Q: A lone tryptophan sits on a helix of the target, a toxin from Chlorobiaceae, near a hydrophobic patch and a row of aspartates. A nanobody design faces that site.

The target sequence is: MPKIIIRPLVVEDLAEIWSYIAEDSSNRADSFVDFIDGKFHELAQSPRIGRSRNELLPGLCSFPVGRYIIFYLIIPDGIEVVRVLHASRDIDDQLNPQQ

The starting nanobody is: EVQLVESGGGVVQPGGSLRLSCAASGFTFSIYAMSWVRQAPGKGPEWVSSISGSGDSIYYADSVKGRFTISRDNSKNTLYLQMNSLRPEDTALYYCARERPFYPGEFTKSSQGTLVTVSS

Computed backbone of the complex, before any changes:
């Protein structure tokens, strides 16, 4: 089975997405997070279907899911999910935060 | 397609030990906090223990602290509950549950359960 490595910030990203959608419907929020997870599995099996985003970070790839974007790196035998962000956000700031 | 399948229940004498396992499939296991819940005959569900997706945060009900140990192996998509120093009041149907993000104690999926009977 292909590897899927999840960075800690992705868990926070998914919780934020869940919380936003759950203002309308908890069931819809559950379904959407499961849908994003399904895309992680699709990407792990076919990592090169995403768009190269080397201009943001070396080796980074992106794949859109609705109004959100999955950012990931290709690794041996799978992917490493870096962030899941709303497309309207300033992507540079989110990927390169002033920590 | 989310599935949680538990095993390891049985009959044991007071003071004995059992190890429960919960195999997860159909989702990325490491992003979800997981819980063990038990339901004694004729009673409502009682939360037993929870563990964060990474395994870094672990919580227990007061009734099981020091006797039960929750753990997970994210490479095997498996949740565990090691139960030591078992007492008759630990007799219950034990099931594992996937926690809803952002709301600890709420579950998106639960297993069917495995019976643990502690008796002489």
């Amino acid at each position: 089975m292909p590897k899927i490595i999840i960075r800690p910030l992705v868990v926070e990203d998914l919780a934020e997405i869940w919380s936003y959608i759950a203002e309308d419907s908890s069931n819809r929020a559950d379904s959407f997070v499961d849908f994003i997870d399904g895309k992680f599995h699709e990407l792990a099996q076919s990592p090169r279907i995403g768009r190269s985003r080397n201009e943001l970070l070396p080796g980074l790839c992106s794949f859109p899911v609705g109004r959100y974007i999955i950012f990931y790196l290709i690794i041996p035998d799978g992917i490493e999910v870096v962030r899941v962000l709303h497309a309207s956000r300033d992507i540079d700031d989110q990927l390169n935060p002033q920590q | 397609e989310v599935q949680l399948v538990e095993s390891g229940g049985g009959v044991v004498q007071p003071g004995g030990s059992l190890r429960l396992s919960c195999a997860a499939s159909g989702f990325t296991f490491s992003i979800y906090a997981m819980s063990w819940v038990r339901q004694a005959p004729g009673k409502g569900p009682e939360w037993v223990s929870s563990i964060s997706g990474s395994g870094d945060s672990i919580y227990y009900a007061d009734s099981v602290k020091g006797r039960f140990t929750i753990s997970r192996d994210n490479s095997k998509n498996t949740l565990y509950l090691q139960m030591n120093s078992l007492r008759p009041e630990d007799t219950a149907l034990y099931y594992c549950a996937r926690e809803r993000p952002f709301y600890p104690g709420e579950f998106t999926k639960s297993s069917q359960g495995t019976l643990v009977t502690v008796s002489s």

How do they meet?

A: Every structure and outcome here is computed, so a change in binding is a prediction rather than a measurement. Numbering runs sequentially along each chain, not by an antibody scheme. In the binder's first loop, CDR1, T28 and I31 rest on target I6, while T28 and Y32 hydrogen-bond to target D37 and D34, respectively. In CDR3, R98 forms a salt bridge with target D34, R100 forms one with target D30, and residues 100 to 103 gather around the tryptophan, W18. Each mutant is compared with its parent, the best design so far.

Q: Binder Y103 lies against target W18. What does Y to F at position 103 do?

A: The mutant is level with the parent by the score, so Y103 stays. F103 has no steady target contact, which suggests this contact contributes little here.

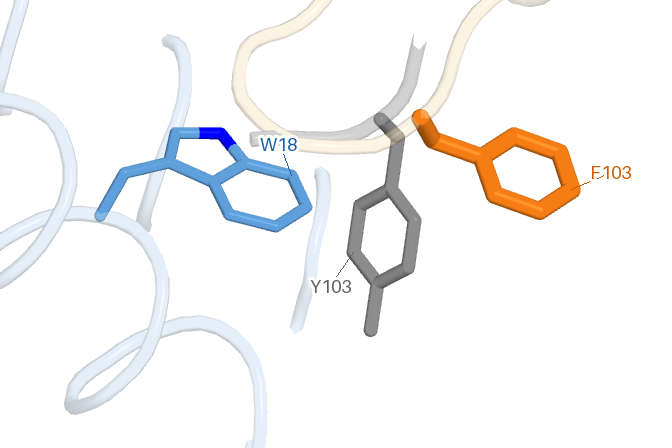
Y to F at position 103 beside target W18, with the old side chain gray, the new one orange and target residues blue. Throughout, dashed lines are the polar contacts of just the one model drawn; the text follows the consensus of the predictions, so the two can differ.

Q: Binder F27 grazes target D37 and H41, and T28 bonds to D37 through backbone and side chain. What about F to R at position 27 with T to K at position 28?

A: It is far inferior by the score, with no reliable pose. Losing threonine's hydrogen bond or the aromatic ring could each be responsible.

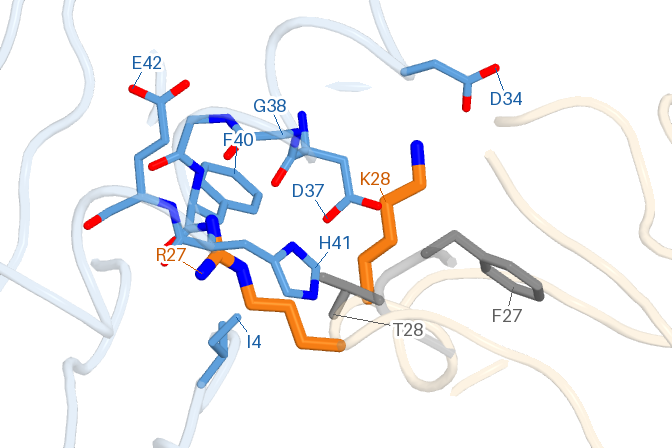
F to R at position 27 and T to K at position 28, near target I4, D37 and H41.

Q: Suppose F to R at position 27 comes instead with P to W at position 101, where proline touches target W18?

A: By the score this pair is far inferior too, and its placement is uncertain. Tryptophan may crowd the interface, but R27 is common to both mutants and could be enough.

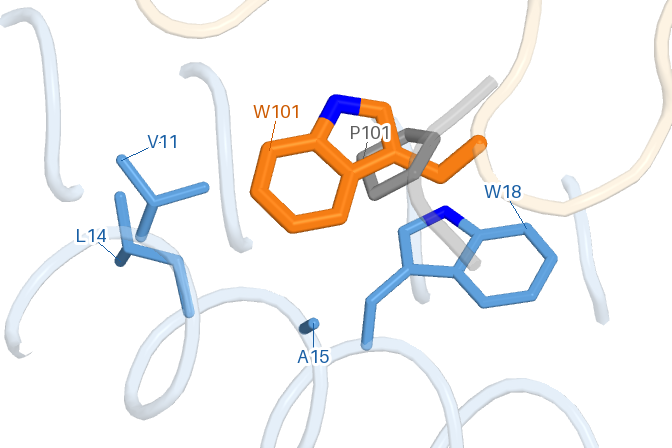
P to W at position 101, with target V11, L14, A15 and W18.

Q: Binder R100 contacts target W18 and D30, while T108 just brushes D30. How does R to Y at position 100 fare with T to V at position 108?

A: Far inferior by the score, it yields no dependable complex. The lost salt bridge is a plausible cause, though neither mutation is isolated.

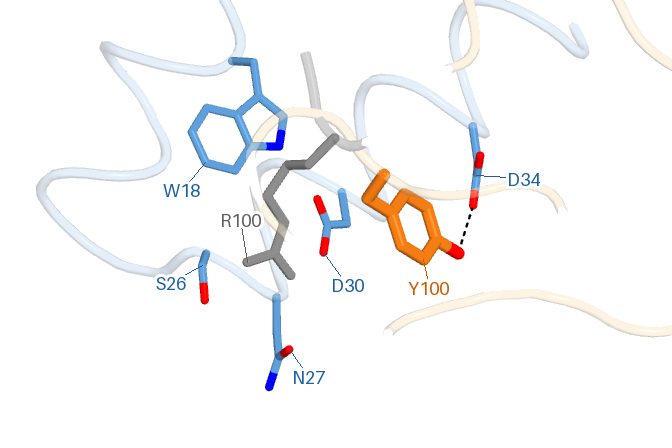
R to Y at position 100, with target W18, D30 and D34.

Q: And I to T at position 31, where isoleucine sits against target I6 and L14?

A: That mutant is far inferior by the score and cannot be placed with confidence. Threonine is probably too small and polar for this hydrophobic patch.

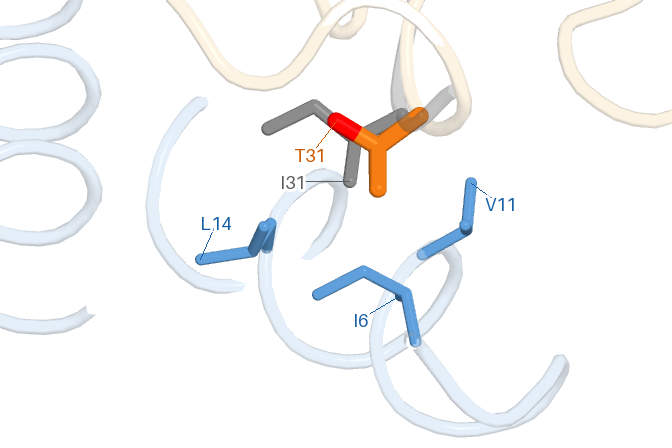
I to T at position 31, with target I6, V11 and L14.

Q: Take F to Y at position 27, on the fringe of target D37 and H41, with F to I at position 107, which has no steady target contact.

A: This is superior by the score and becomes the parent. Y27 still only grazes the target, and I107 stays clear. Elsewhere, Y32 gains packing against target D34, and R100 and P101 against target D30, while I31 leaves target I6 and F102 leaves target S19. The loops may settle differently, but neither mutation can be credited alone.

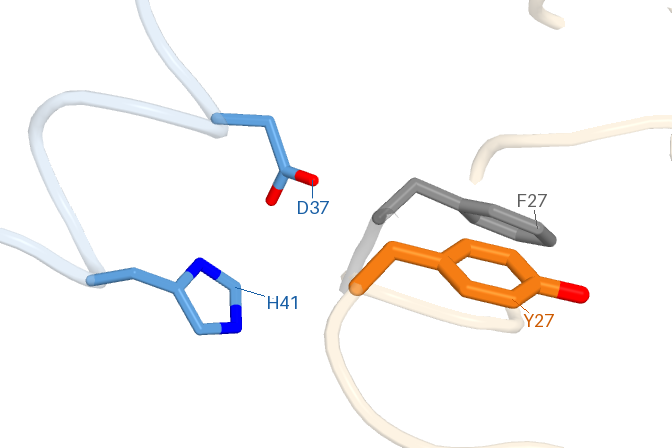
F to Y at position 27, with target D37 and H41.

Q: Binder E106 makes no lasting contact. What comes of E to K at position 106?

A: The mutant is superior by the score, and K106 is kept. It lightly touches target N27, while I31 loses a contact with target V11 and Y103 with target W18. Reversing the charge likely suits the nearby aspartates.

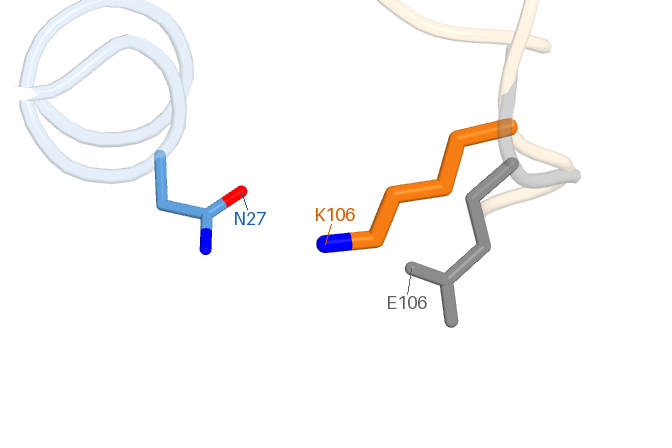
E to K at position 106, with target N27.

Q: What about A to P at position 33, which has no steady contact, with F to I at position 102, where the ring covers target L14, A15 and W18?

A: Superior by the score, the pair is carried forward. I102 retains target L14 and A15, and P33 remains out of contact. I31 gains target F40, P101 gains target D34, and Y103 returns to target W18. A smaller side chain may allow a closer fit, or proline may stiffen CDR1; the effects cannot be separated.

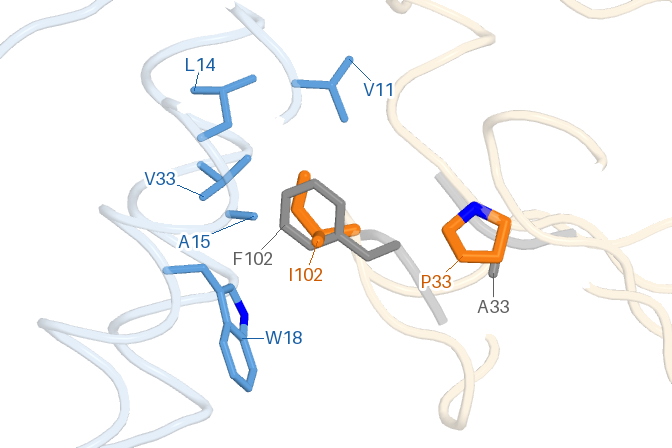
A to P at position 33 and F to I at position 102, with target L14, A15 and W18.

Q: P101 now nestles against target D30, V33 and D34, and Y103 against target W18. What happens with P to Y at position 101 and Y to W at position 103?

A: The result is far inferior by the score, without a trustworthy pose. Both residues grow, and the close fit around proline may leave no room.

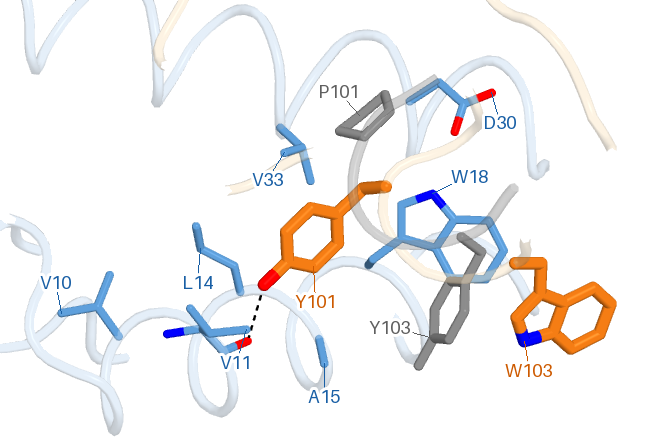
P to Y at position 101 and Y to W at position 103, with target W18, D30 and V33.

Q: Binder I31 touches target L14 and F40. How about I to Y at position 31?

A: By the score it is far inferior, and no clear binding mode emerges. With threonine also disfavored, the patch seems to need a medium-sized, nonpolar side chain.

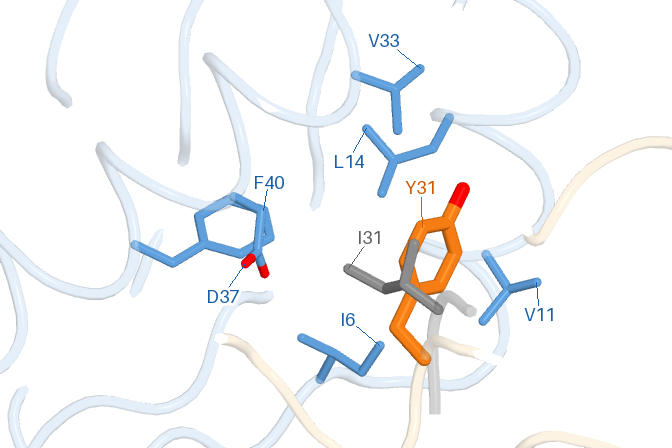
I to Y at position 31, with target I6, L14 and F40.

Q: Y27 skims target D37 and H41. What does Y to R at position 27 do alone?

A: It leaves the design far inferior by the score, with an unresolved pose. Such light contacts do not explain that; the ring may support the shape of CDR1.

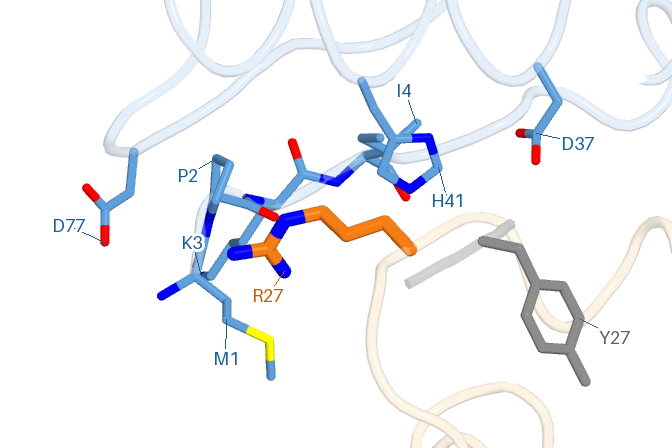
Y to R at position 27, with target I4, D37 and H41.

Q: In this parent, R100 simply leans on target D30. And R to K at position 100?

A: The two are about even by the score, so R100 remains. K100 keeps that packing and adds a salt bridge to D30, and I102 gains target V33. Either cation appears to serve, and extra contacts need not improve predicted binding.

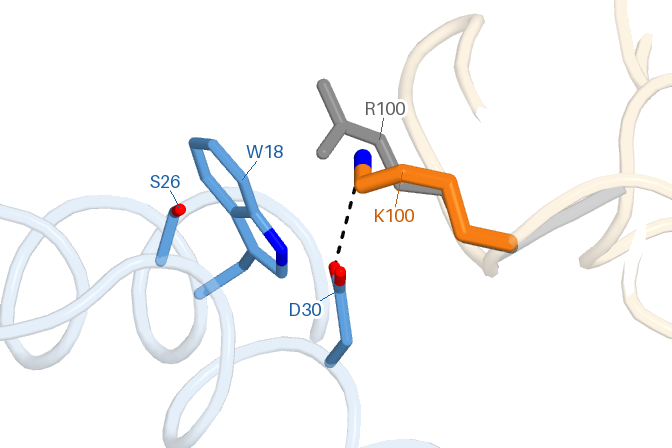
R to K at position 100, with target W18, S26 and D30.

Q: Binder K106 brushes target N27 and D30. What follows from K to I at position 106?

A: The mutant is far inferior by the score and lacks a convincing pose. A hydrophobic residue probably suits this polar edge poorly, and any attraction to the aspartates is gone.

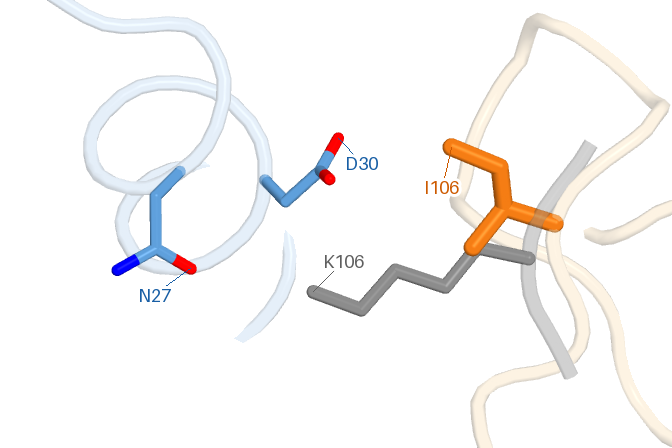
K to I at position 106, with target N27 and D30.

Q: Consider F to V at position 29, which has no steady target contact, with P to S at position 101, against target D30, V33 and D34.

A: Together they are far inferior by the score, with no settled placement. Serine may loosen CDR3, or valine may underfill the space beneath CDR1 that phenylalanine usually occupies.

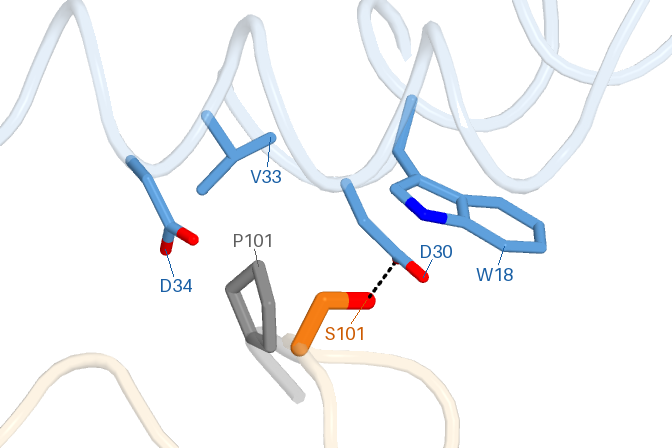
P to S at position 101, with target D30, V33 and D34.

Q: R98, at the base of CDR3, now only grazes target D34. What about R to K at position 98?

A: This one is superior by the score and becomes the parent. K98 touches D34 just as lightly, so the contacts offer no explanation. Perhaps a slimmer cation fits the loop's base better.

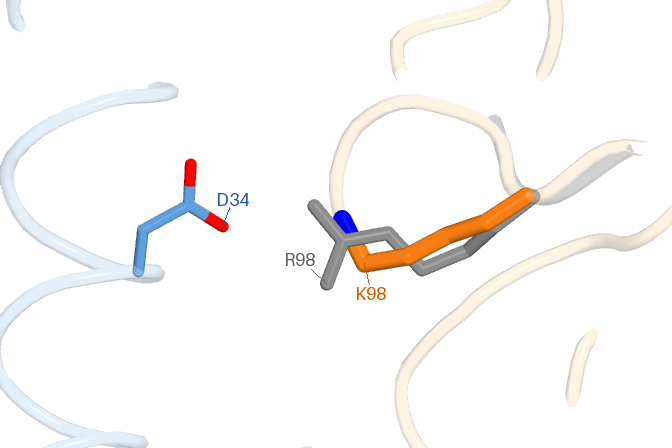
R to K at position 98, with target D34.

Q: How does Y to N at position 27 go, replacing the ring beside target D37 and H41?

A: It comes out far inferior by the score, its pose in doubt. A small polar residue serves no better than arginine, strengthening the inference that the ring matters.

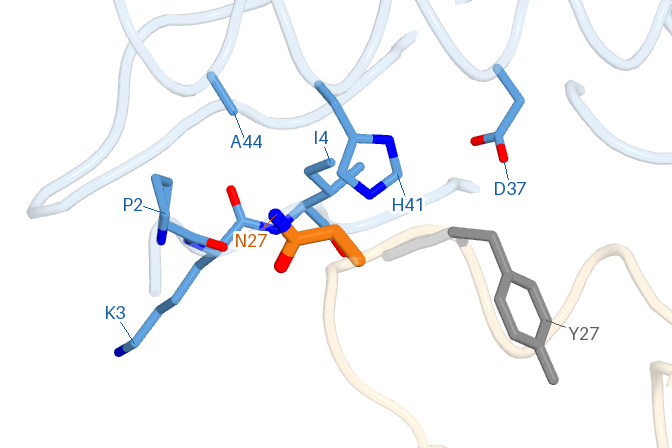
Y to N at position 27, with target I4, D37 and H41.

Q: And Y to H at position 27 with I to R at position 31, where isoleucine meets target L14 and F40?

A: Far inferior by the score, this mutant has no reliable pose either. A charge in the hydrophobic patch could account for that, so histidine cannot be judged separately.

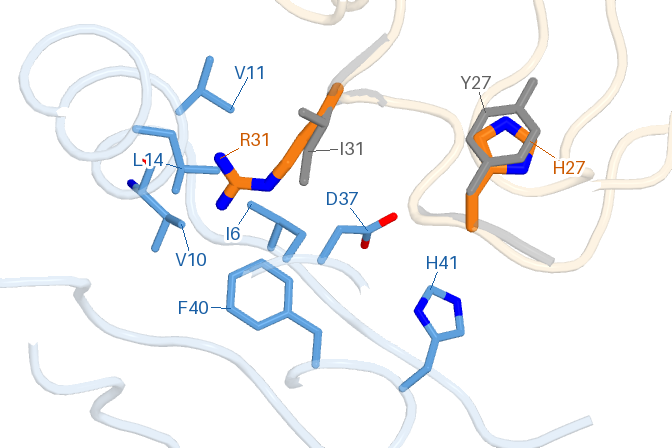
Y to H at position 27 and I to R at position 31, with target L14, D37, F40 and H41.

Q: I102 rests on target L14 and A15, and K106 skims target N27 and D30. What of I to V at position 102 with K to R at position 106?

A: It is inferior by the score. R106 makes a salt bridge with target D30, but V102 keeps only target A15. Lost hydrophobic packing may outweigh the new bridge, though arginine could carry its own cost.

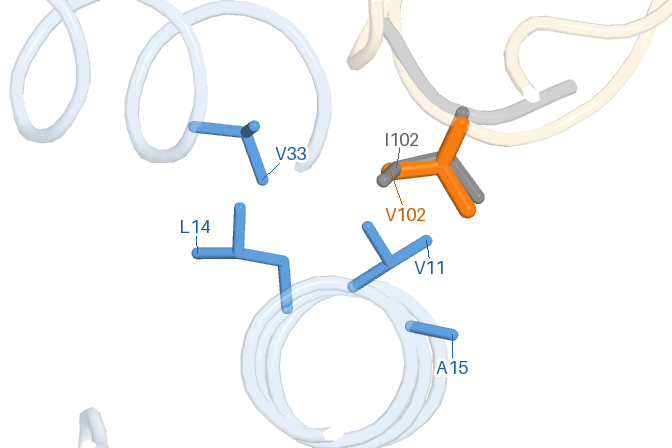
I to V at position 102, with target L14 and A15.

Q: Binder Y32 hydrogen-bonds to target D34 and D37. What does Y to H at position 32 give?

A: A design far inferior by the score. H32 hardly reaches either aspartate, and I31 loses target F40, although K106 gains a hydrogen bond to target N27. Histidine is likely too short to stand in for tyrosine's hydroxyl.

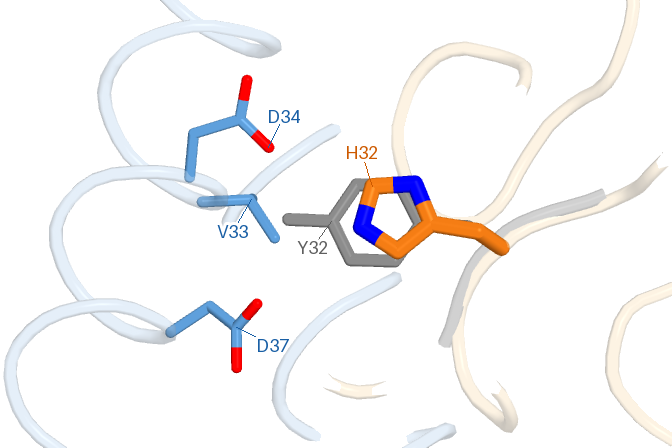
Y to H at position 32, with target V33, D34 and D37.

Q: Which design is best overall?

A: The parent that carries Y27, P33, K98, I102, K106 and I107. It is far superior to the start by the score, and its predicted interface is confident.

Its sequence is: EVQLVESGGGVVQPGGSLRLSCAASGYTFSIYPMSWVRQAPGKGPEWVSSISGSGDSIYYADSVKGRFTISRDNSKNTLYLQMNSLRPEDTALYYCAKERPIYPGKITKSSQGTLVTVSS

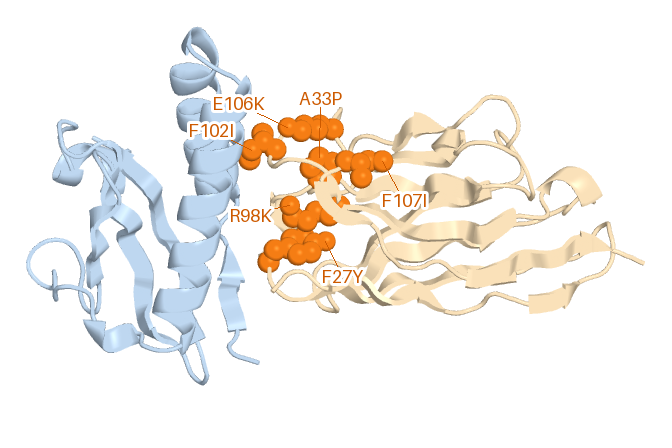
The whole final complex, with the target pale blue, the binder pale orange and side chains that differ from the start as orange spheres.

Q: What does this target want from a binder?

A: The predictions favor closely fitted nonpolar residues: I31 on target L14 and F40, I102 on target L14 and A15, and compact P101 against target D30, V33 and D34. Y103 covers target W18, though phenylalanine does about as well in the starting design. The target's aspartates call for hydrogen-bond donors, T28 for D37 and Y32 for D34 and D37, with positive residues nearby: lysine at binder positions 98 and 106, and arginine or lysine at 100. Binder position 27 favors tyrosine or phenylalanine despite its slight contact.

In the binder, the predictions argue against arginine or asparagine at 27, polar or bulky residues at 31, histidine at 32 and isoleucine at 106. Replacing T28 or P101, or shortening I102, also looks unfavorable, though that evidence comes only from paired mutations.